# A minibinder for the endoribonuclease YbeY

A tryptophan projects from a helix of YbeY, flanked by arginines and close to a stretch of strands and a long loop. This surface, on an enzyme from Pseudomonadota, is the target for a 66-residue helical minibinder.

Target sequence: MSVNIQIATKSDEVPRPEDIRRWAEHALDLCAEEMAMTVRVVGIEEGTELNERWRKGTGPTNVLAFCIDDLEISPPLLGDVVICAPVVDMEAHRDGKVANAHWAHLVIHGTLHLLGYNHVDPIDAEKMEQLERELLHDLRYPDPYI

Starting binder: QKILEFDFNFEGASEKQEEIAIILFLAFAGGLISEKILKSLPEKYDPELAKFLKKIAEEILEKKNQ

In silico complex, binder last:
């Protein structure tokens, strides 16, 4: 698996790049072939601009996924998962979650979106959430939906 | 290195095309795709997509030389 990690913020509370790579690779291991993707960690300014410009949002959000499926590149380039560190850290603190557990969940969640999973209707949502629970359990993290 | 330092607002590009440009830029910057691969992409597609991919490749490689 080829996971490019980009830390585009100076926050000290960002997980180690090695840990982020391990979480993304664990989700990518669902596939038989080698896959390529980027995980980019950003601050409030870049996170806000990305969400407002490309998702019609207001302010920053915790995770964005930019998928590509119009190009045949080898190994397949799936796209980008962009994580806004200040938002993720605030959510973990607010909800009483261990920081790395919440980060791992969002990295896996974004990666599953690049792999074509979605949660638009209730059946697809339950399938995706069950897969997230299983992947996190393998990593020794708790069920994020309790 | 912030992607905001690069202007991805291509004249006439759709939002989807701008997303492709972001993805290709980050992949190139991170070594996931080579200059050779980036230059060869236009050859694989219909004329409209090929024109867009050629423009993206030129923009990305021009930034590398600055």
């Amino acid at each position: 698996m080829s996971v490019n990690i980009q830390i585009a913020t100076k926050s000290d509370e960002v997980p180690r790049p090695e840990d982020i790579r391990r979480w993304a690779e664990h989700a990518l291991d669902l596939c038989a072939e080698e896959m390529a993707m980027t995980v980019r960690v950003v601050g409030i300014e870049e996170g806000t601009e990305l969400n407002e410009r490309w998702r019609k949002g207001t302010g920053p959000t915790n995770v964005l996924a930019f998928c590509i499926d119009d190009l045949e590149i080898s190994p397949p380039l799936l796209g980008d998962v962009v994580i806004c560190a200040p938002v993720v850290d605030m959510e973990a603190h607010r909800d009483g979650k261990v920081a790395n557990a919440h980060w791992a969940h969002l990295v896996i969640h974004g990666t599953l979106h690049l792999l074509g999973y979605n949660h638009v209707d209730p059946i697809d949502a339950e399938k995706m959430e069950q897969l997230e629970r299983e992947l996190l359990h393998d990593l020794r993290y708790p069920d994020p939906y309790i | 290195q912030k992607i905001l330092e690069f202007d991805f607002n291509f004249e006439g590009a759709s939002e989807k095309q701008e997303e492709i440009a972001i993805i290709l830029f980050l992949a190139f910057a991170g070594g996931l795709i080579s200059e050779k691969i980036l230059k060869s992409l236009p050859e694989k597609y219909d004329p409209e997509l090929a024109k867009f991919l050629k423009k993206i490749a030129e923009e990305i490689l021009e930034k590398k030389n600055q």

All structures and binding effects described here are computed, not measured. Each design mutates the current lead, the best binder up to that point, and is compared with it.

## Contacts with the long loop and the tryptophan

The first design, L53F, alters a leucine in the binder's third helix that rests against the target's Leu71. In simulations of the complex, the variant is predicted to bind less favorably than the current lead. Phenylalanine finds no lasting partner, and the binder's Leu24 also loses Leu71. The rigid ring probably fits this junction poorly, and Leu53 stays.

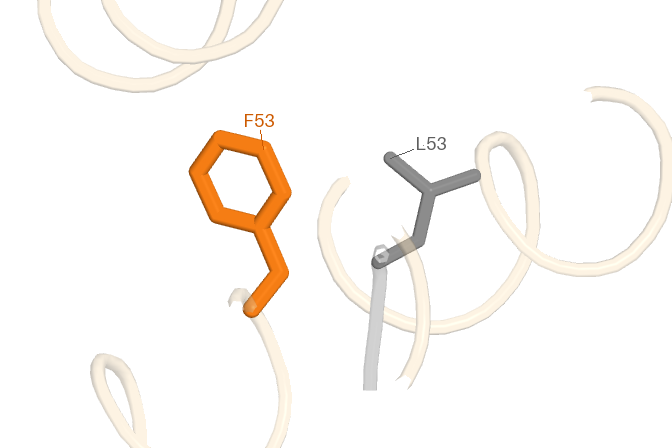
L53F, with the old binder laid onto the new pose and no target residue near enough to draw; in all close-ups, the old side chain is gray, the new one orange and target residues blue. Here and below, any dashes link polar atoms that lie close in one sampled model; some don't hold up in repeat predictions, and the text doesn't count them.

I22V shortens an isoleucine in the binder's first helix that leans on the target's Trp54. Judged against the current lead, it confers greatly diminished predicted binding. Valine still touches Trp54, so the local contacts do not explain the drop, though the binder loses contacts farther off, at the target's Thr38, Leu71 and Glu72.

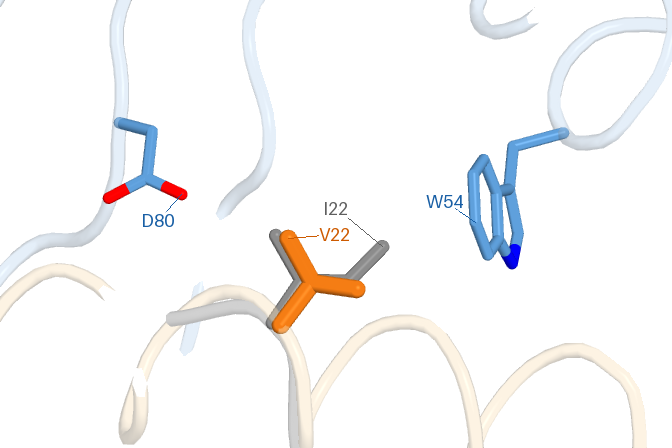
I22V beside the target's Trp54 and Asp80.

Next door, I23A trims a side chain nestled among the target's Phe66, Ile68, Leu77, Gly79 and Asp80. The mutation is predicted to yield a looser binder. Alanine keeps Ile68 and hydrogen-bonds to Asp80 through the backbone, but gives up the remaining contacts. A methyl group appears too small for this largely hydrophobic hollow.

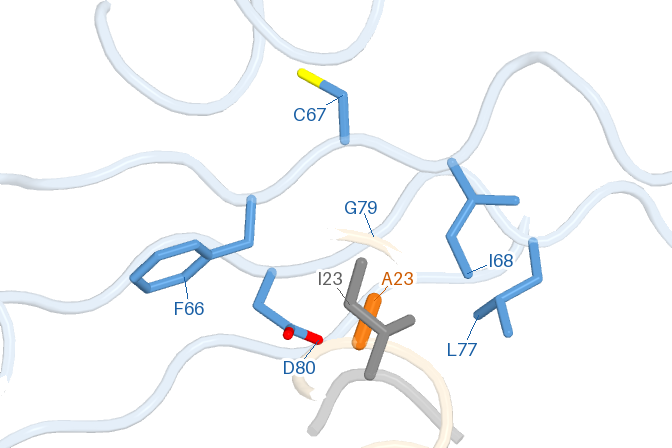
I23A among the target's Phe66, Cys67, Ile68, Leu77, Gly79 and Asp80.

## The binder's N-terminus and flanking contacts

One design combines I3L, I37Q and Y45N. The binder's Ile3 lies against the target's Arg40 and Leu50, Ile37 in its second helix grazes the target's Ile73, and its loop residue Tyr45 touches the target's Leu71 and hydrogen-bonds to the Glu72 backbone. In this variant, the predicted association is stronger than in the current lead.

Leu3 keeps the isoleucine's partners and adds the target's Glu46, Gln37 hydrogen-bonds to the backbone of the target's Ser74, and Asn45 has no stable contact. The added contacts may outweigh the lost tyrosine, but no mutation can be credited alone. All three are carried forward.

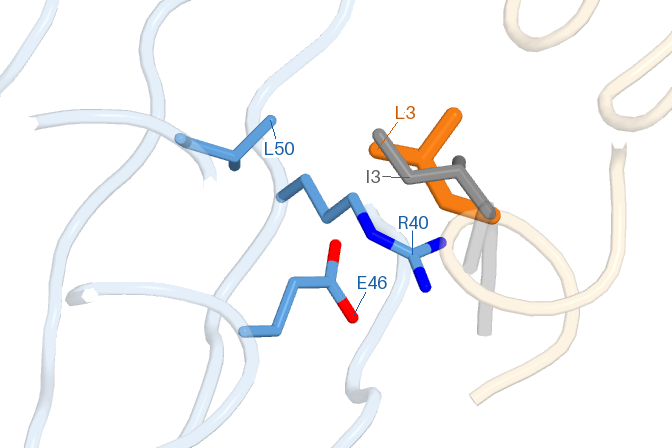
I3L, one of this design's mutations, with the target's Arg40, Glu46 and Leu50.

L4A shrinks a loop leucine that lies along Glu45, Glu46 and Glu49 of the target's helix. The modelled variant binds about as favorably as the current lead. Alanine retains only Glu49, while the binder's Lys2 picks up Glu46. Leucine may gain little from such charged neighbors, but with no clear advantage to alanine, Leu4 remains.

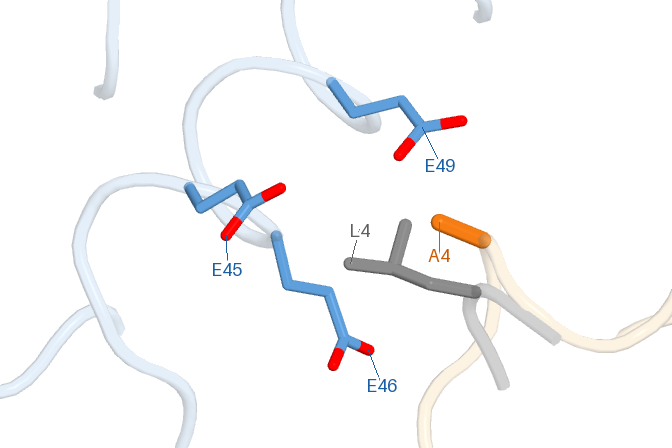
L4A beside the target's Glu45, Glu46 and Glu49.

## Along the binder's first helix

I22N puts a polar amide in place of the isoleucine touching the target's Trp54. It confers essentially no change in predicted binding and is not adopted. Asparagine only brushes the target's Trp54 and Asp80. Since valine keeps the tryptophan contact and fares much worse, hydrophobic contact alone cannot account for this position.

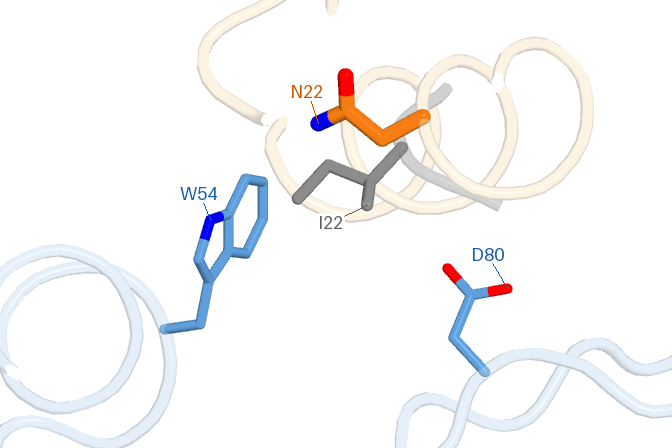
I22N near the target's Trp54 and Asp80.

A27N enlarges an alanine that faces the target's Leu77. Applied to this binder, it yields a much looser predicted complex. Asparagine keeps Leu77 and hydrogen-bonds to the target's Thr38 and Asp80, yet the neighboring binder residue Leu26 loses Thr38. The new bonds probably fail to repay the cost of crowding the site and stripping water from an amide.

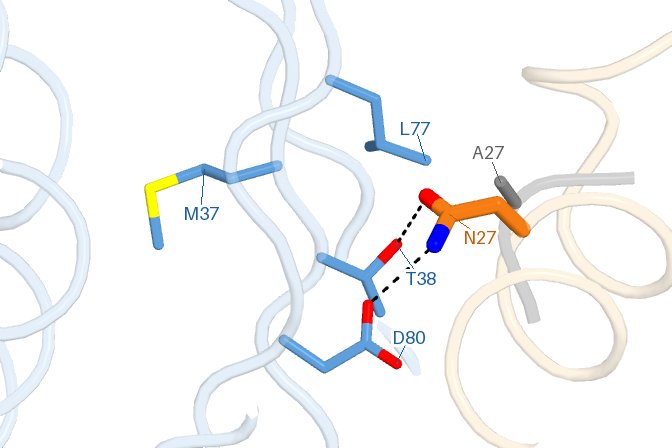
A27N with the target's Met37, Thr38, Leu77 and Asp80.

## The edge of the target's strands

Q1E adds a negative charge to the binder's first residue, which skims the target's Ala8 and Arg40. The computed association is about as strong as in the current lead. Glutamate makes a backbone hydrogen bond with Arg40 but no salt bridge, which suggests that the side chain matters little. Gln1 stays.

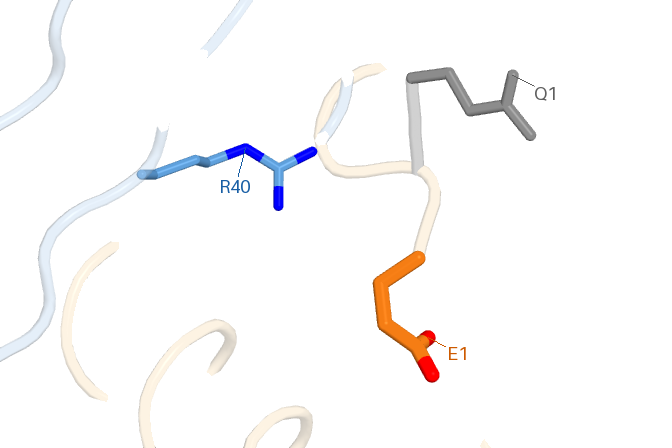
Q1E near the target's Arg40, with the old binder laid onto the new pose.

G30N gives a side chain to a first-helix glycine that lies just within reach of the target's Asn4 and Gln6. In simulations, the variant is expected to bind far less favorably than the current lead. Asparagine contacts both residues and hydrogen-bonds to Gln6, but the backbone bond from the binder's Leu26 to Gln6 disappears. Glycine likely permits a close approach that the added bulk disturbs.

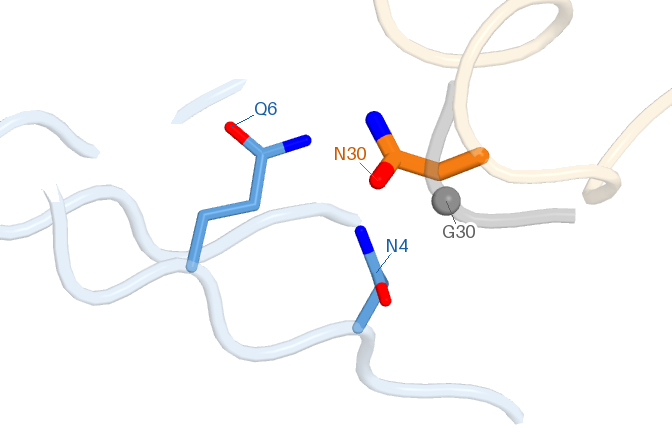
G30N against the target's Asn4 and Gln6.

## The aromatic patch and the neighboring loop

E19Q neutralizes a first-helix glutamate that forms a salt bridge with the target's Arg55 and touches its Phe66. Judged against the current lead, it confers improved predicted binding. Glutamine gives up the salt bridge and lies against both Trp54 and Phe66, while the binder's Lys2 gains a salt bridge to the target's Glu45. A neutral amide is plausibly easier to bury beside aromatic rings than a carboxylate. This design becomes the current lead.

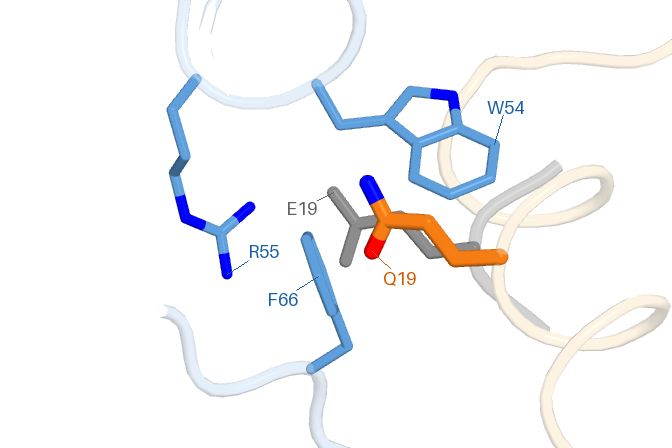
E19Q with the target's Trp54, Arg55 and Phe66.

L41A truncates a binder loop leucine that meets the target's Ile73. The predicted result is a looser binder. Alanine still reaches Ile73, but the binder's Pro42 loses the target's Glu72. The larger side chain probably buries more nonpolar surface and steadies the two loops against each other.

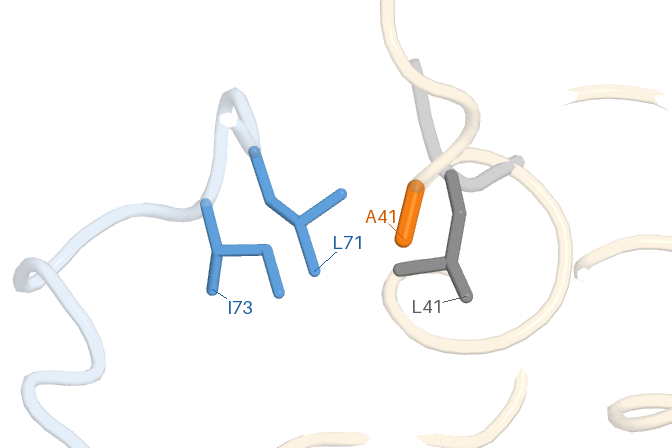
L41A near the target's Leu71 and Ile73.

L24A makes the same substitution in the first helix, where leucine contacts the target's Leu71. Here the predicted association is much weaker than in the current lead. Alanine makes no consistent contact, and the binder's distant Lys2 and Leu4 also lose partners on the target's helix. Leu24 seems both to cover Leu71 and to help set the binder's overall position.

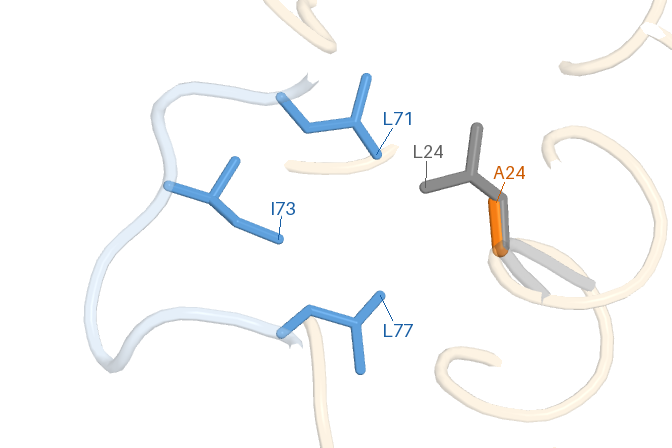
L24A with the target's Leu71, Ile73 and Leu77.

## Across the strand surface

Another design combines L3V, I23Y and L32D. In the current lead, Leu3 touches the target's Arg40 and Glu46, Ile23 fills the hollow by the target's Phe66 and Leu77, and the loop residue Leu32 lies on the target's Asn4 and Met37. The variant is predicted to bind far less favorably. Its placement is too uncertain for new contacts to be read. Tyrosine may overfill the hollow and aspartate may resist burial, but their effects cannot be separated from each other or from that of valine.

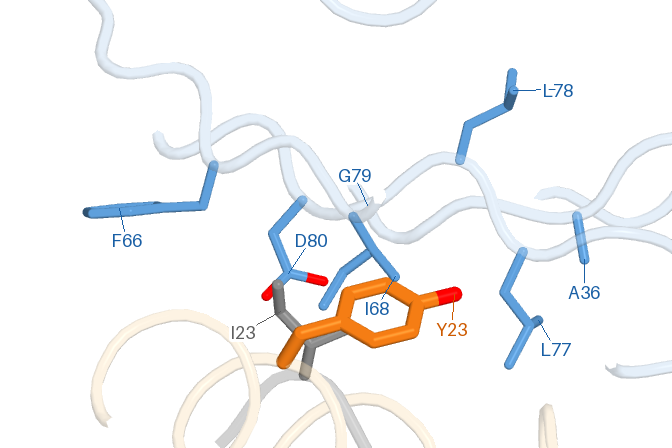
I23Y, one of this design's mutations, with target residues including Phe66, Ile68, Leu77 and Asp80.

L32E changes only the leucine lying on the target's Asn4 and Met37. It confers sharply diminished predicted binding. Glutamate hydrogen-bonds to the target's Ser2 and the Asn4 backbone and touches Asn4 and Ala36, but loses Met37. A charge probably costs more to bury here than those bonds return, an explanation that could also apply to aspartate.

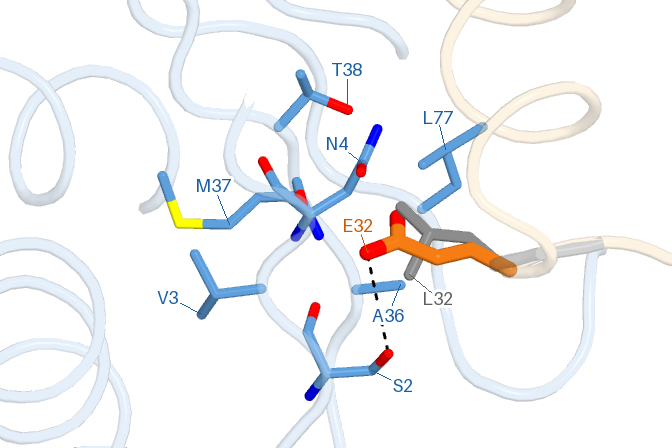
L32E with target residues including Ser2, Asn4, Ala36 and Met37.

A29Q lengthens a first-helix alanine that has no regular contact with the target. The mutation is computed to yield a tighter binder. Glutamine reaches the target's Gln6 and forms a hydrogen bond, with no other contact gained or lost. This position apparently has room for a polar partner without displacing its neighbors. Gln29 joins the current lead.

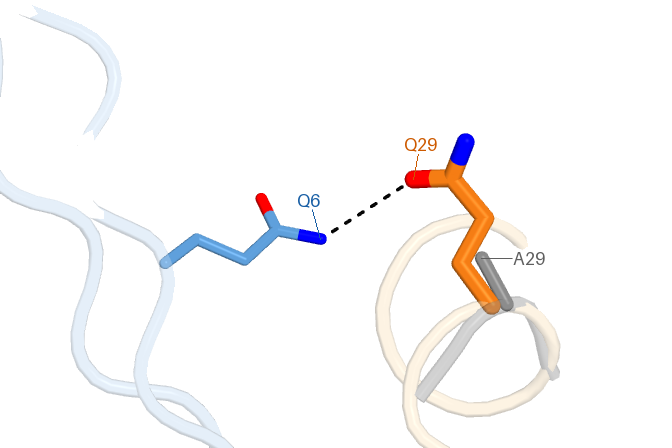
A29Q beside the target's Gln6.

## The two ends of the helix contact

I22K places a positive charge where isoleucine meets the target's Trp54. The predicted association is weaker than in the current lead. Lysine leaves Trp54 and makes only glancing contact with the target's Leu50 and Asp80, while the binder's Lys2 loses its salt bridge to the target's Glu45. The charge finds no firm partner, though losing Trp54 is not a sufficient explanation, because asparagine largely does so without penalty.

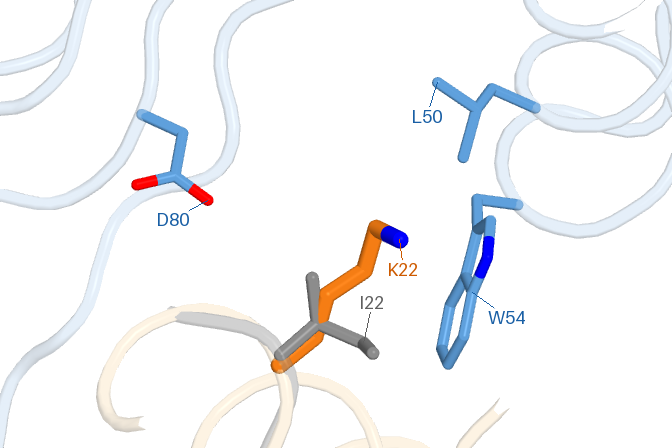
I22K near the target's Leu50, Trp54 and Asp80.

G30N is now applied to the lead carrying Gln19 and Gln29, in which the glycine just brushes the target's Asn4. In simulations, this variant is predicted to bind far less favorably than the current lead. Asparagine presses against Asn4, and the binder's Leu26 loses both its backbone bond to that residue and its contact with the target's Thr38. The disturbance of Leu26 in both backgrounds supports the idea that space here is tight.

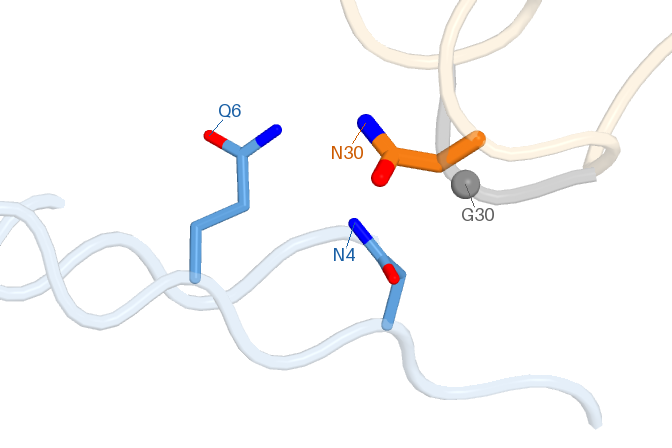
G30N in this background, with the target's Asn4 and Gln6.

## The resulting complex

The best design overall carries I3L, E19Q, A29Q, I37Q and Y45N. Its interface is modelled with confidence, and it is predicted to bind far better than the starting binder.

Final binder: QKLLEFDFNFEGASEKQEQIAIILFLAFQGGLISEKQLKSLPEKNDPELAKFLKKIAEEILEKKNQ

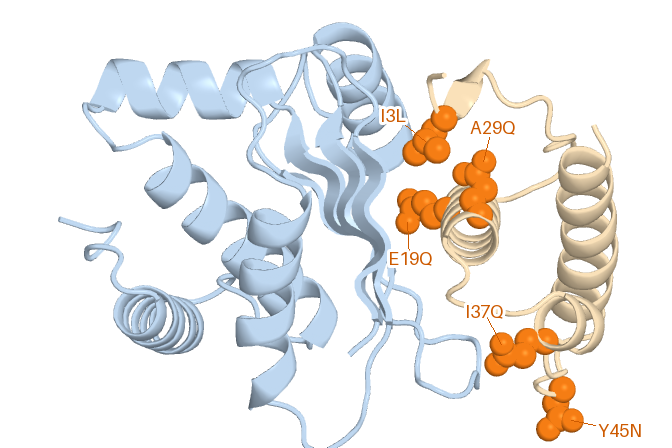
The whole final complex, with the target in pale blue, the binder in pale orange and the side chains that differ from the start as orange spheres.

## What YbeY wants from a binder

The predictions favor a helix anchored by aliphatic side chains. The binder's Ile23 fills the hollow formed by the target's Phe66, Ile68 and Leu77. Its Leu24, Leu41 and Leu53 cover Leu71 and Ile73 of the target's loop, and its Leu32 lies across the strands near the target's Met37. Alanine at binder positions 23, 24 or 41, phenylalanine at 53 and glutamate at 32 all weaken predicted binding.

Where the helix approaches the target closely, the models prefer the small Ala27 and Gly30 to asparagine, even when the amide adds hydrogen bonds. Neutral polar groups do better at other positions, with the binder's Gln19 beside the target's Trp54 and Phe66, and its Gln29 reaching the target's Gln6. Leu3, Gln37 and Asn45 of the binder are supported only as a set.

At binder position 22, the predictions accept isoleucine or asparagine and disfavor valine and lysine, for reasons the contacts leave unclear. Positions 1 and 4 tolerate the substitutions tried. Overall, the predictions favor keeping the hydrophobic anchors and adding polar contacts only where there is room for them.